Student: What does the starting design look like, and how does it sit on its target?

The target, gamma-crystallin M3-like from Percomorphaceae: MTSTGMNMMSKIIFYEEKNFQGRSYECMSDCPDMSSYLSRCHSCRVERGCFMVYDRNNYMGNQYFMRRGEYSDYMSMMGMSDSIRSCRMIPMHRGSYRMRIYERENFGGQMSELMDDCDNVMDRFRMSNCMSCNVMEGHWLMYEQPQYRGRMMYVRPGEYRNFMNMGNSNMRFMSMRRITDSCY

The starting minibinder, 67 residues long: MKKSEVLKKAREVLADYPDRKTPIPLNIDVDGEFYYIARLSPNPDDFRVLVEEGGKVKVYSVKELEE

Predicted structure:
């Protein structure tokens, strides 16, 4: 049984031109390098599921959490230069959520375990921030400011010894929440 | 949508990202609703707020949020 469901598959369609025109690339999973399919991307449509899109290949750079909807001119809408370069399908997760957050890189310093949303790691755990984490269960969004604000990063099950490779600068997180939405 | 609250929060978020030359996508949350801030230029009032409504993405200018 896959996270994409048995009757409907997650789907995002990228278009070279505004307003869903031009060549298109249909994606139902992760794509590490969209330049293999499109030279540029100016609009997209999320028909089912949720996706994280990235402005550099290999899931790096700025991240945009995209739910079901139409993005008819995302460059102008988002104030971006010209490219979504990679994307990740965010599967629906059933069951518990669990992650460990660490104050310093490489799982250093104070550790705290989460099974639910945290709107401020300082208030809840007396931690200055999160600089590494181990996601055991579920899919999460992490935010640089408290209360789920500021720059955001998507994390899935696995180890994150630092957050430099997921963006173009060191990131430190103050809040995080579960991705519990059914986008289907 | 609480327009005045969204505008206030957008400006508060932007205050922590002083590099105004490189557009960065930023997020805000107001009462559980997600919004994106799209900076358009180094001008601190030159941004838009994006939100999903009814299966479409709606875009609001600063002027529209001041209404």
């Amino acid at each position: 049984m896959t996270s994409t469901g048995m009757n409907m598959m997650s789907k995002i369609i990228f278009y070279e031109e505004k307003n869903f025109q031009g060549r298109s690339y249909e994606c139902m999973s992760d794509c590490p390098d969209m330049s293999s399919y499109l030279s540029r991307c100016h609009s997209c449509r999320v028909e089912r599921g949720c996706f994280m899109v990235y402005d550099r290949n290999n899931y790096m750079g700025n991240q945009y959490f995209m739910r079901r909807g139409e993005y008819s001119d995302y460059m102008s809408m988002m104030g971006m230069s010209d490219s979504i370069r990679s994307c990740r399908m965010i599967p629906m997760h059933r069951g518990s959520y669990r992650m460990r957050i660490y104050e310093r890189e490489n799982f250093g310093g104070q550790m705290s375990e989460l099974m639910d949303d945290c709107d401020n790691v300082m208030d809840r755990f007396r931690m200055s921030n999160c600089m590494s984490c181990n996601v055991m269960e579920g899919h999460w969004l992490m935010y640089e400011q408290p209360q789920y604000r500021g720059r955001m990063m998507y994390v899935r099950p696995g180890e994150y010894r630092n957050f430099m490779n997921m963006g173009n600068s060191n990131m430190r997180f103050m809040s995080m929440r579960r991705i519990t939405d059914s986008c289907y | 949508m609480k327009k005045s609250e969204v505008l206030k929060k957008a400006r508060e978020v932007l205050a922590d990202y002083p590099d105004r030359k490189t557009p960065i996508p930023l997020n805000i949350d107001v009462d559980g609703e997600f919004y994106y801030i799209a900076r358009l230029s180094p001008n601190p009032d030159d941004f838009r707020v994006l939100v999903e409504e009814g299966g479409k993405v709606k875009v609001y200018s600063v002027k529209e949020l001041e209404e």

Tutor: All structures and outcomes here come from a prediction model, so real binding may differ. The binder's first helix and the loop after it lie against target residues E144, Q145 and R149 to R151, and its first strand makes backbone hydrogen bonds with that stretch. Its other strands cover the target's M77 and M78 and reach its E70 and Y71.

Student: Take K9E. In the binder's first helix, K9 rests against the target's R149, positive beside positive. What happens?

Tutor: The model finds this mutant more likely to bind. E9 forms a salt bridge with R149, and turning repulsion into attraction probably outweighs the contacts that binder V13 and D29 lose. K9E is carried forward in the running best, on which each new mutant is built and against which it is judged.

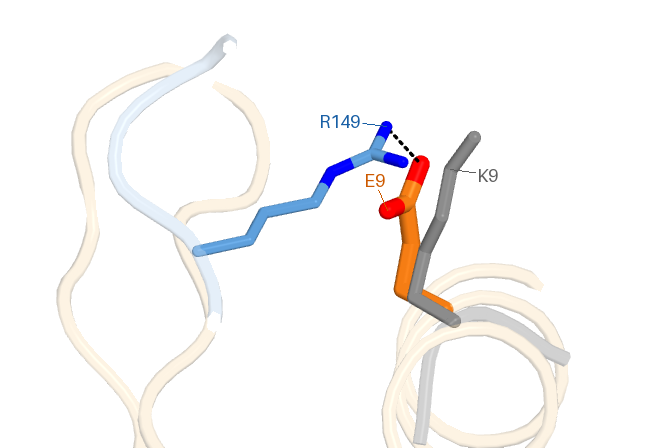
K9E beside target R149, with the old side chain gray, the new one orange and target residues blue. Here and below, any dashes link polar atoms that lie close in one sampled model; only those that persist from model to model count as bonds in the text.

Student: What about Y17F/I24D? Binder Y17 hydrogen-bonds to target E144 and the backbone of R151, and lies against G150 and R151. Binder I24 also touches R151.

Tutor: Predicted binding becomes less likely. F17 sits against target E144, Q145 and G150 but, lacking a hydroxyl, makes neither hydrogen bond. D24 still touches R151. The missing bonds are a plausible cause, though either substitution could be responsible.

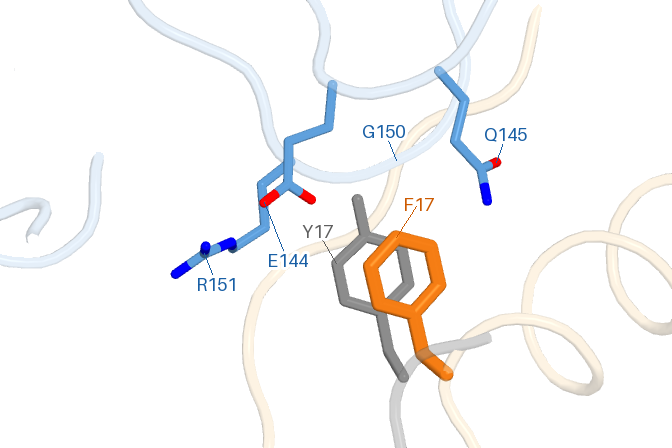
Y17F with target E144, Q145, G150 and R151.

Student: And Y17L alone, replacing that same hydrogen-bonding tyrosine?

Tutor: That mutant is far less likely to bind, and the model cannot place it on the target with confidence. Leucine has neither the hydroxyl nor the flat ring, which suggests that tyrosine anchors this loop through both polar bonds and shape. Y17 stays.

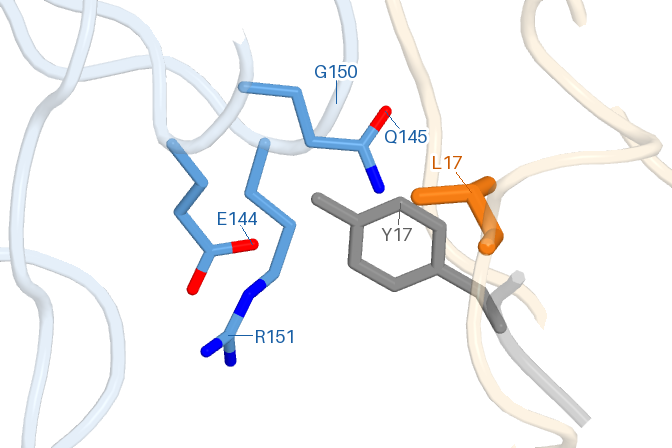
Y17L with target E144, Q145, G150 and R151.

Student: In V13E/V57F, the binder's helix residue V13 touches target R149, and its strand residue V57 touches target Y71. How does that fare?

Tutor: By the model, it is less likely to bind. E13 keeps R149 and adds a hydrogen bond to the target's G150 backbone, while F57 touches target G69 as well as Y71. However, binder D16 loses its bond to target Q145, and binder F34 leaves target R67. The larger side chains may shift the fit, but their effects cannot be separated.

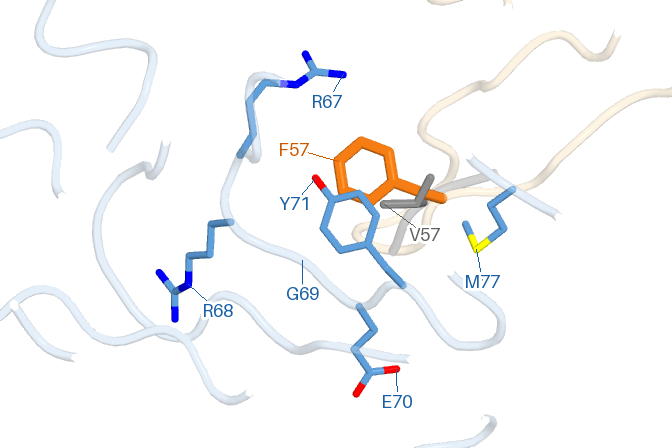
V57F with target R67 to Y71 and M77.

Student: Binder E12, in the same helix as V13, only grazes target R149. What does E12W do?

Tutor: It lowers the predicted likelihood of binding. W12 finds no lasting partner, although binder Y36 and G55 gain hydrogen bonds to the target's backbone. Perhaps an exposed hydrophobic ring is a poor trade for a negative charge near arginine.

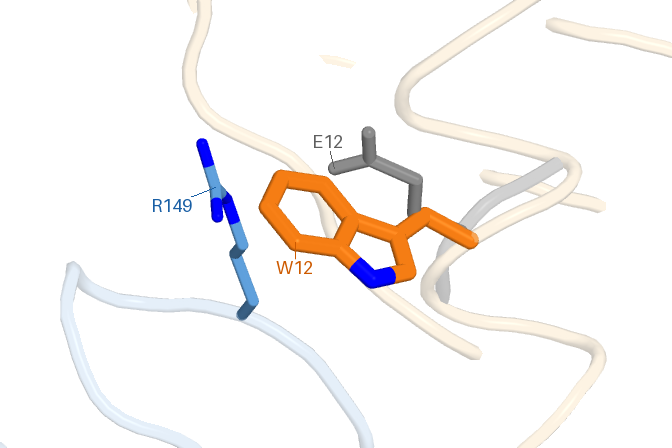
E12W with target R149.

Student: How about P23G? This proline in a binder loop just brushes target N62, G79 and S81.

Tutor: Here the model rates binding as more likely. The backbone of G23 hydrogen-bonds to target N62, Y64 and G79, and binder Y36 gains a bond to the backbone of target F65. Glycine has a backbone NH, which proline lacks, and its flexibility probably lets the loop settle closer. P23G joins the running best.

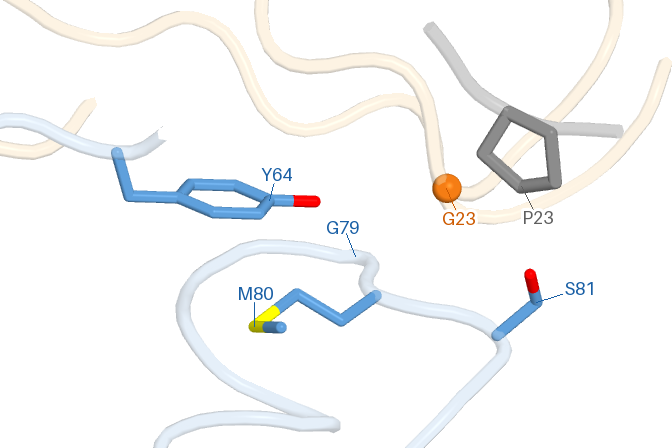
P23G with target Y64, G79, M80 and S81.

Student: L50, in the binder's third strand, lies on target M77 and M78. What comes of L50I?

Tutor: The predicted chance of binding is about the same. I50 covers both methionines too, so this greasy patch seems to accept either shape. The running best keeps L50.

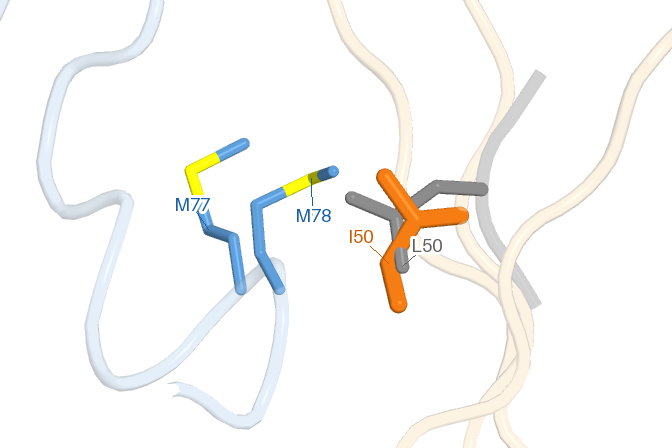
L50I with target M77 and M78.

Student: And P25Y, where the binder's loop proline nestles against target N62 and Y64?

Tutor: This mutant is far less likely to bind, according to the model. Y25 makes only glancing contact with target Y64 and R151. Binder G23 loses its hydrogen bond to target N62, and binder N27 loses one to target G150, while other contacts rearrange. I infer that the compact, rigid proline fits a spot where tyrosine pushes its neighbors out of place.

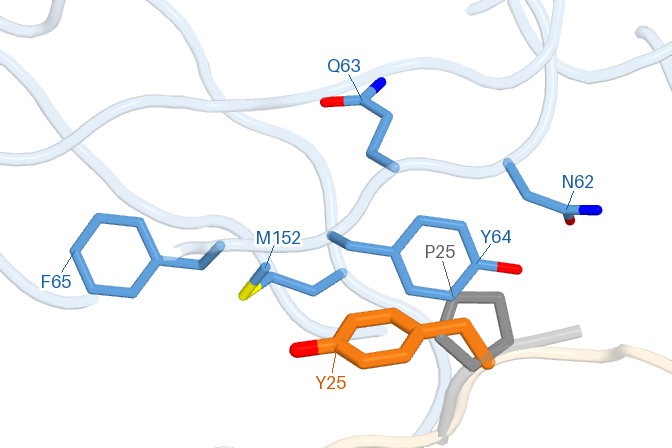
P25Y with target N62 to F65 and M152.

Student: E52, in the binder's third strand, forms a salt bridge with target R67. What is the result of E52L?

Tutor: Binding becomes more likely in the prediction. The salt bridge is gone, and L52 lies against R67 instead. Arginine has a hydrocarbon stem that leucine can cover, which may be worth more here than a charge pair competing with water. E52L is carried forward.

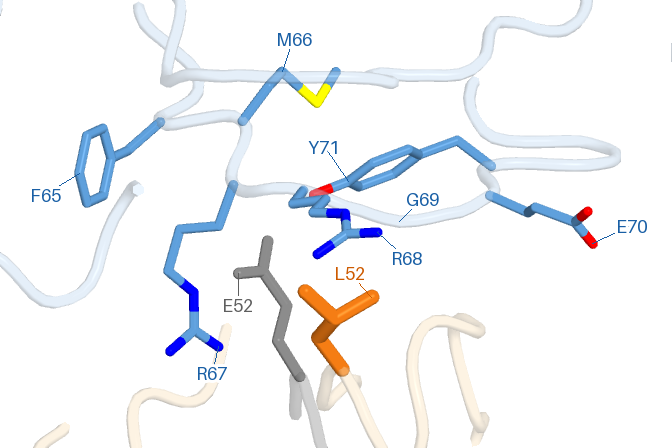
E52L with target residues F65 to Y71, including R67.

Student: In that same strand, R48 has only light contact with target S76 and M77. What about R48E?

Tutor: The model makes it less likely to bind. E48 just skims M77. Such faint contacts don't explain the drop, though the arginine's reach or charge may matter. R48 is retained.

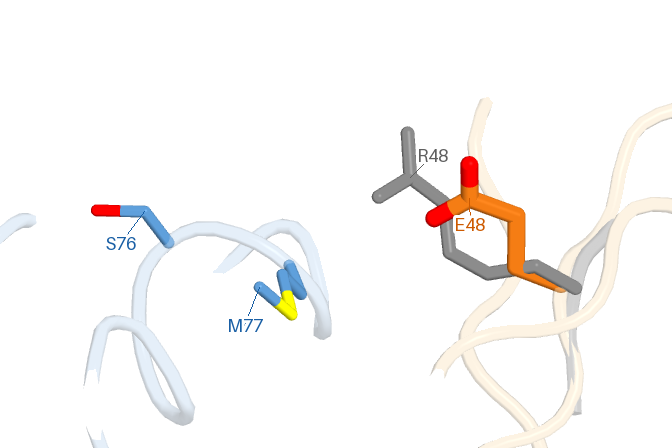
R48E with target S76 and M77.

Student: What if L52, now resting on target R67, is changed by L52K?

Tutor: Compared with the running best, predicted binding is less likely. K52 hydrogen-bonds to the backbone of target R68 but gives up the packing on R67, and it brings a positive charge near both arginines. With leucine ahead of glutamate and lysine alike, this position appears to prefer a nonpolar side chain.

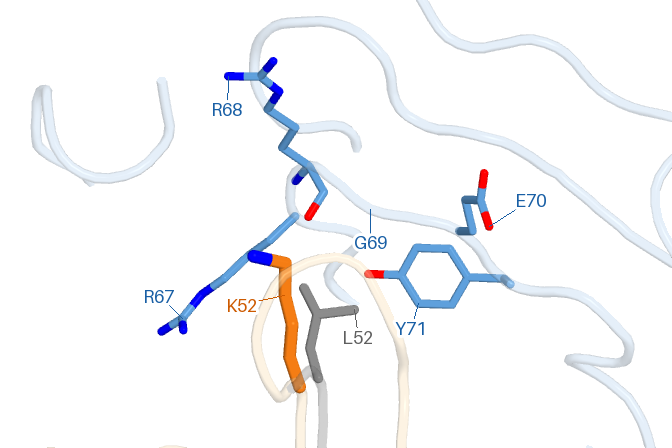
L52K with target R67 to Y71.

Student: E33, in the binder's second strand, has no consistent contact with the target. Does E33G matter?

Tutor: The modelled likelihood of binding hardly moves. G33 has no regular partner either, and although binder F34 loses touch with target Y143, that seems to cost little. The substitution is not kept.

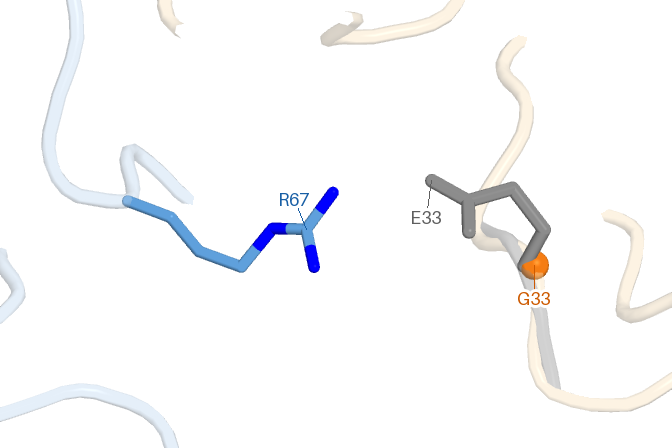
E33G with target R67.

Student: Consider I24Q/V59A. The binder's loop residue I24 leans on target R151, and V59, in its fourth strand, leans on target M77.

Tutor: Together they make the design more likely to bind, by the model, and both enter the running best. Q24 still lies against R151, A59 scarcely reaches M77, and binder F34 loses contact with target Y143. Glutamine might suit the polar surroundings of R151, but the contacts don't account for the gain, and neither substitution can be credited alone.

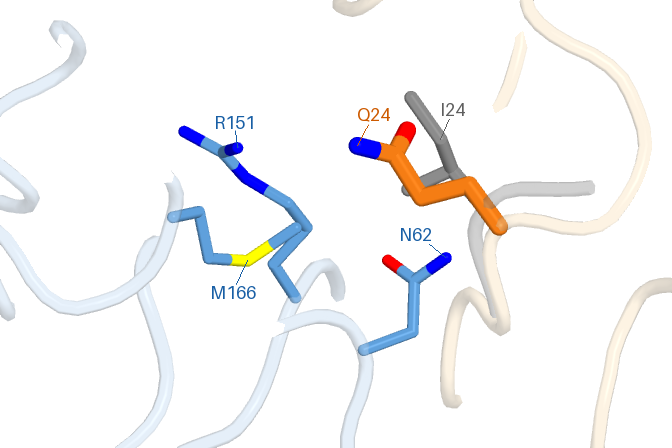
I24Q with target N62, R151 and M166.

Student: The binder's loop residue T22 grazes target G79. How does T22S turn out?

Tutor: It is predicted to be less likely to bind. S22 grazes G79 in the same way, but binder R20 now comes close to target R151, a like charge. Losing threonine's methyl group may loosen the loop and allow that unfavorable approach. T22 remains.

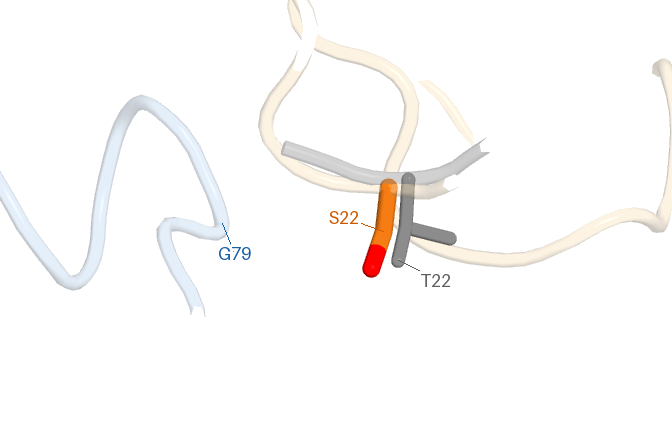
T22S with target G79.

Student: And F34M? This ring in the binder's second strand lies against target R67 and R177.

Tutor: The model sees about the same chance of binding. M34 contacts target F65 instead of the arginines, so one kind of packing probably compensates for the other. The running best keeps F34.

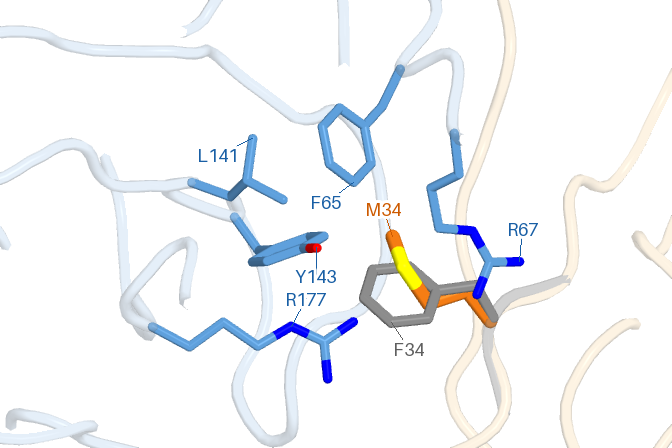
F34M with target F65, R67, L141, Y143 and R177.

Student: What about T22S/A38V? Binder T22 lightly touches target G79, and A38, in the binder's second strand, sits on target M78.

Tutor: That pair leaves the design less likely to bind in the model. V38 still touches M78, while S22 has no stable contact. Binder Q24 gains target N62, but binder P25 loses it, and G23 loses its bond to target Y64. Valine may crowd the site, yet T22S is unfavorable by itself, so I cannot pin the loss on A38V.

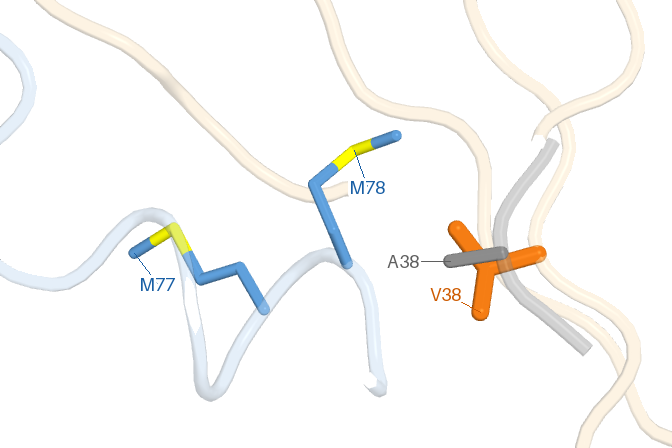
A38V with target M77 and M78.

Student: And A38S alone, changing that alanine on target M78?

Tutor: The prediction is that it is less likely to bind. S38 keeps M78 and adds a hydrogen bond to the backbone of target G79, while binder R48 loses contact with target M77. The new bond may not repay the cost of taking a hydroxyl out of water and placing it beside methionine.

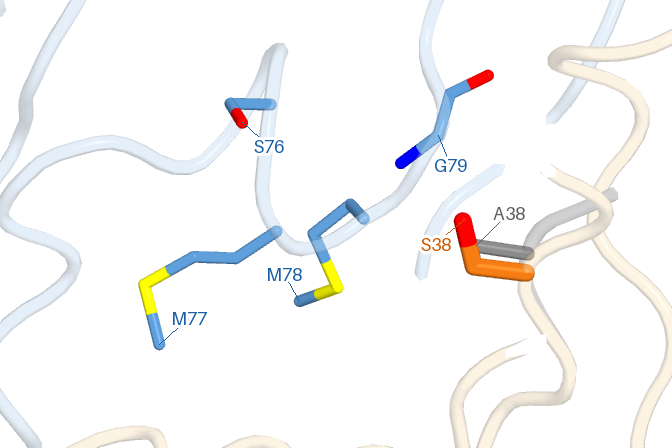
A38S with target S76, M77, M78 and G79.

Student: Which design is best overall?

Tutor: The one carrying K9E/P23G/I24Q/E52L/V59A. By the model, it is far more likely to bind than the starting design, and its interface is predicted with confidence.

Its sequence: MKKSEVLKEAREVLADYPDRKTGQPLNIDVDGEFYYIARLSPNPDDFRVLVLEGGKVKAYSVKELEE

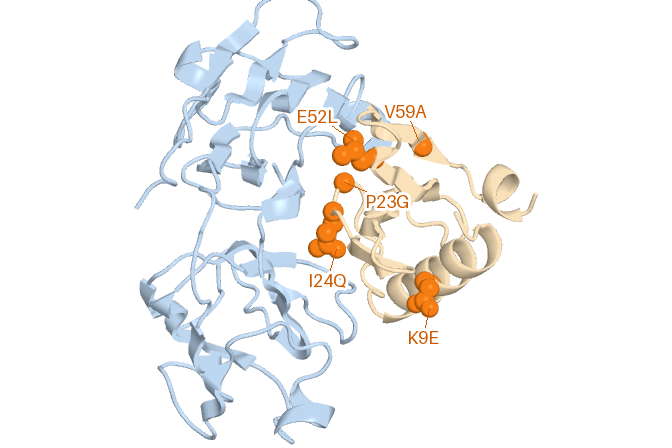
The final complex, with the target pale blue, the binder pale orange and the side chains that differ from the start as orange spheres.

Student: So what does this target want from a binder?

Tutor: Around target E144 to R151, the predictions favor an acidic residue at binder position 9, facing R149, and a tyrosine at 17, offering both ring and hydroxyl. Binder N27 hydrogen-bonds to target G150, and binder D29 pairs with target R177, though neither is varied here.

Near target N62, Y64 and G79, they favor a close-fitting binder loop, with threonine at 22, glycine at 23 and proline at 25. Over target M77 and M78, they favor a small nonpolar alanine at binder position 38 and leucine or isoleucine at 50, with arginine kept at 48. Against target R67, binder position 52 does best with leucine, while 34 accepts phenylalanine or methionine. Binder Q24 and A59 are supported only as a pair.

The predictions argue most strongly against leucine at binder position 17 and a bulky ring at 25. They also disfavor lysine beside the target's arginines, tryptophan at 12 and serine at 38. An added hydrogen bond or salt bridge is not enough to go on, since its predicted value seems to depend on the packing around it.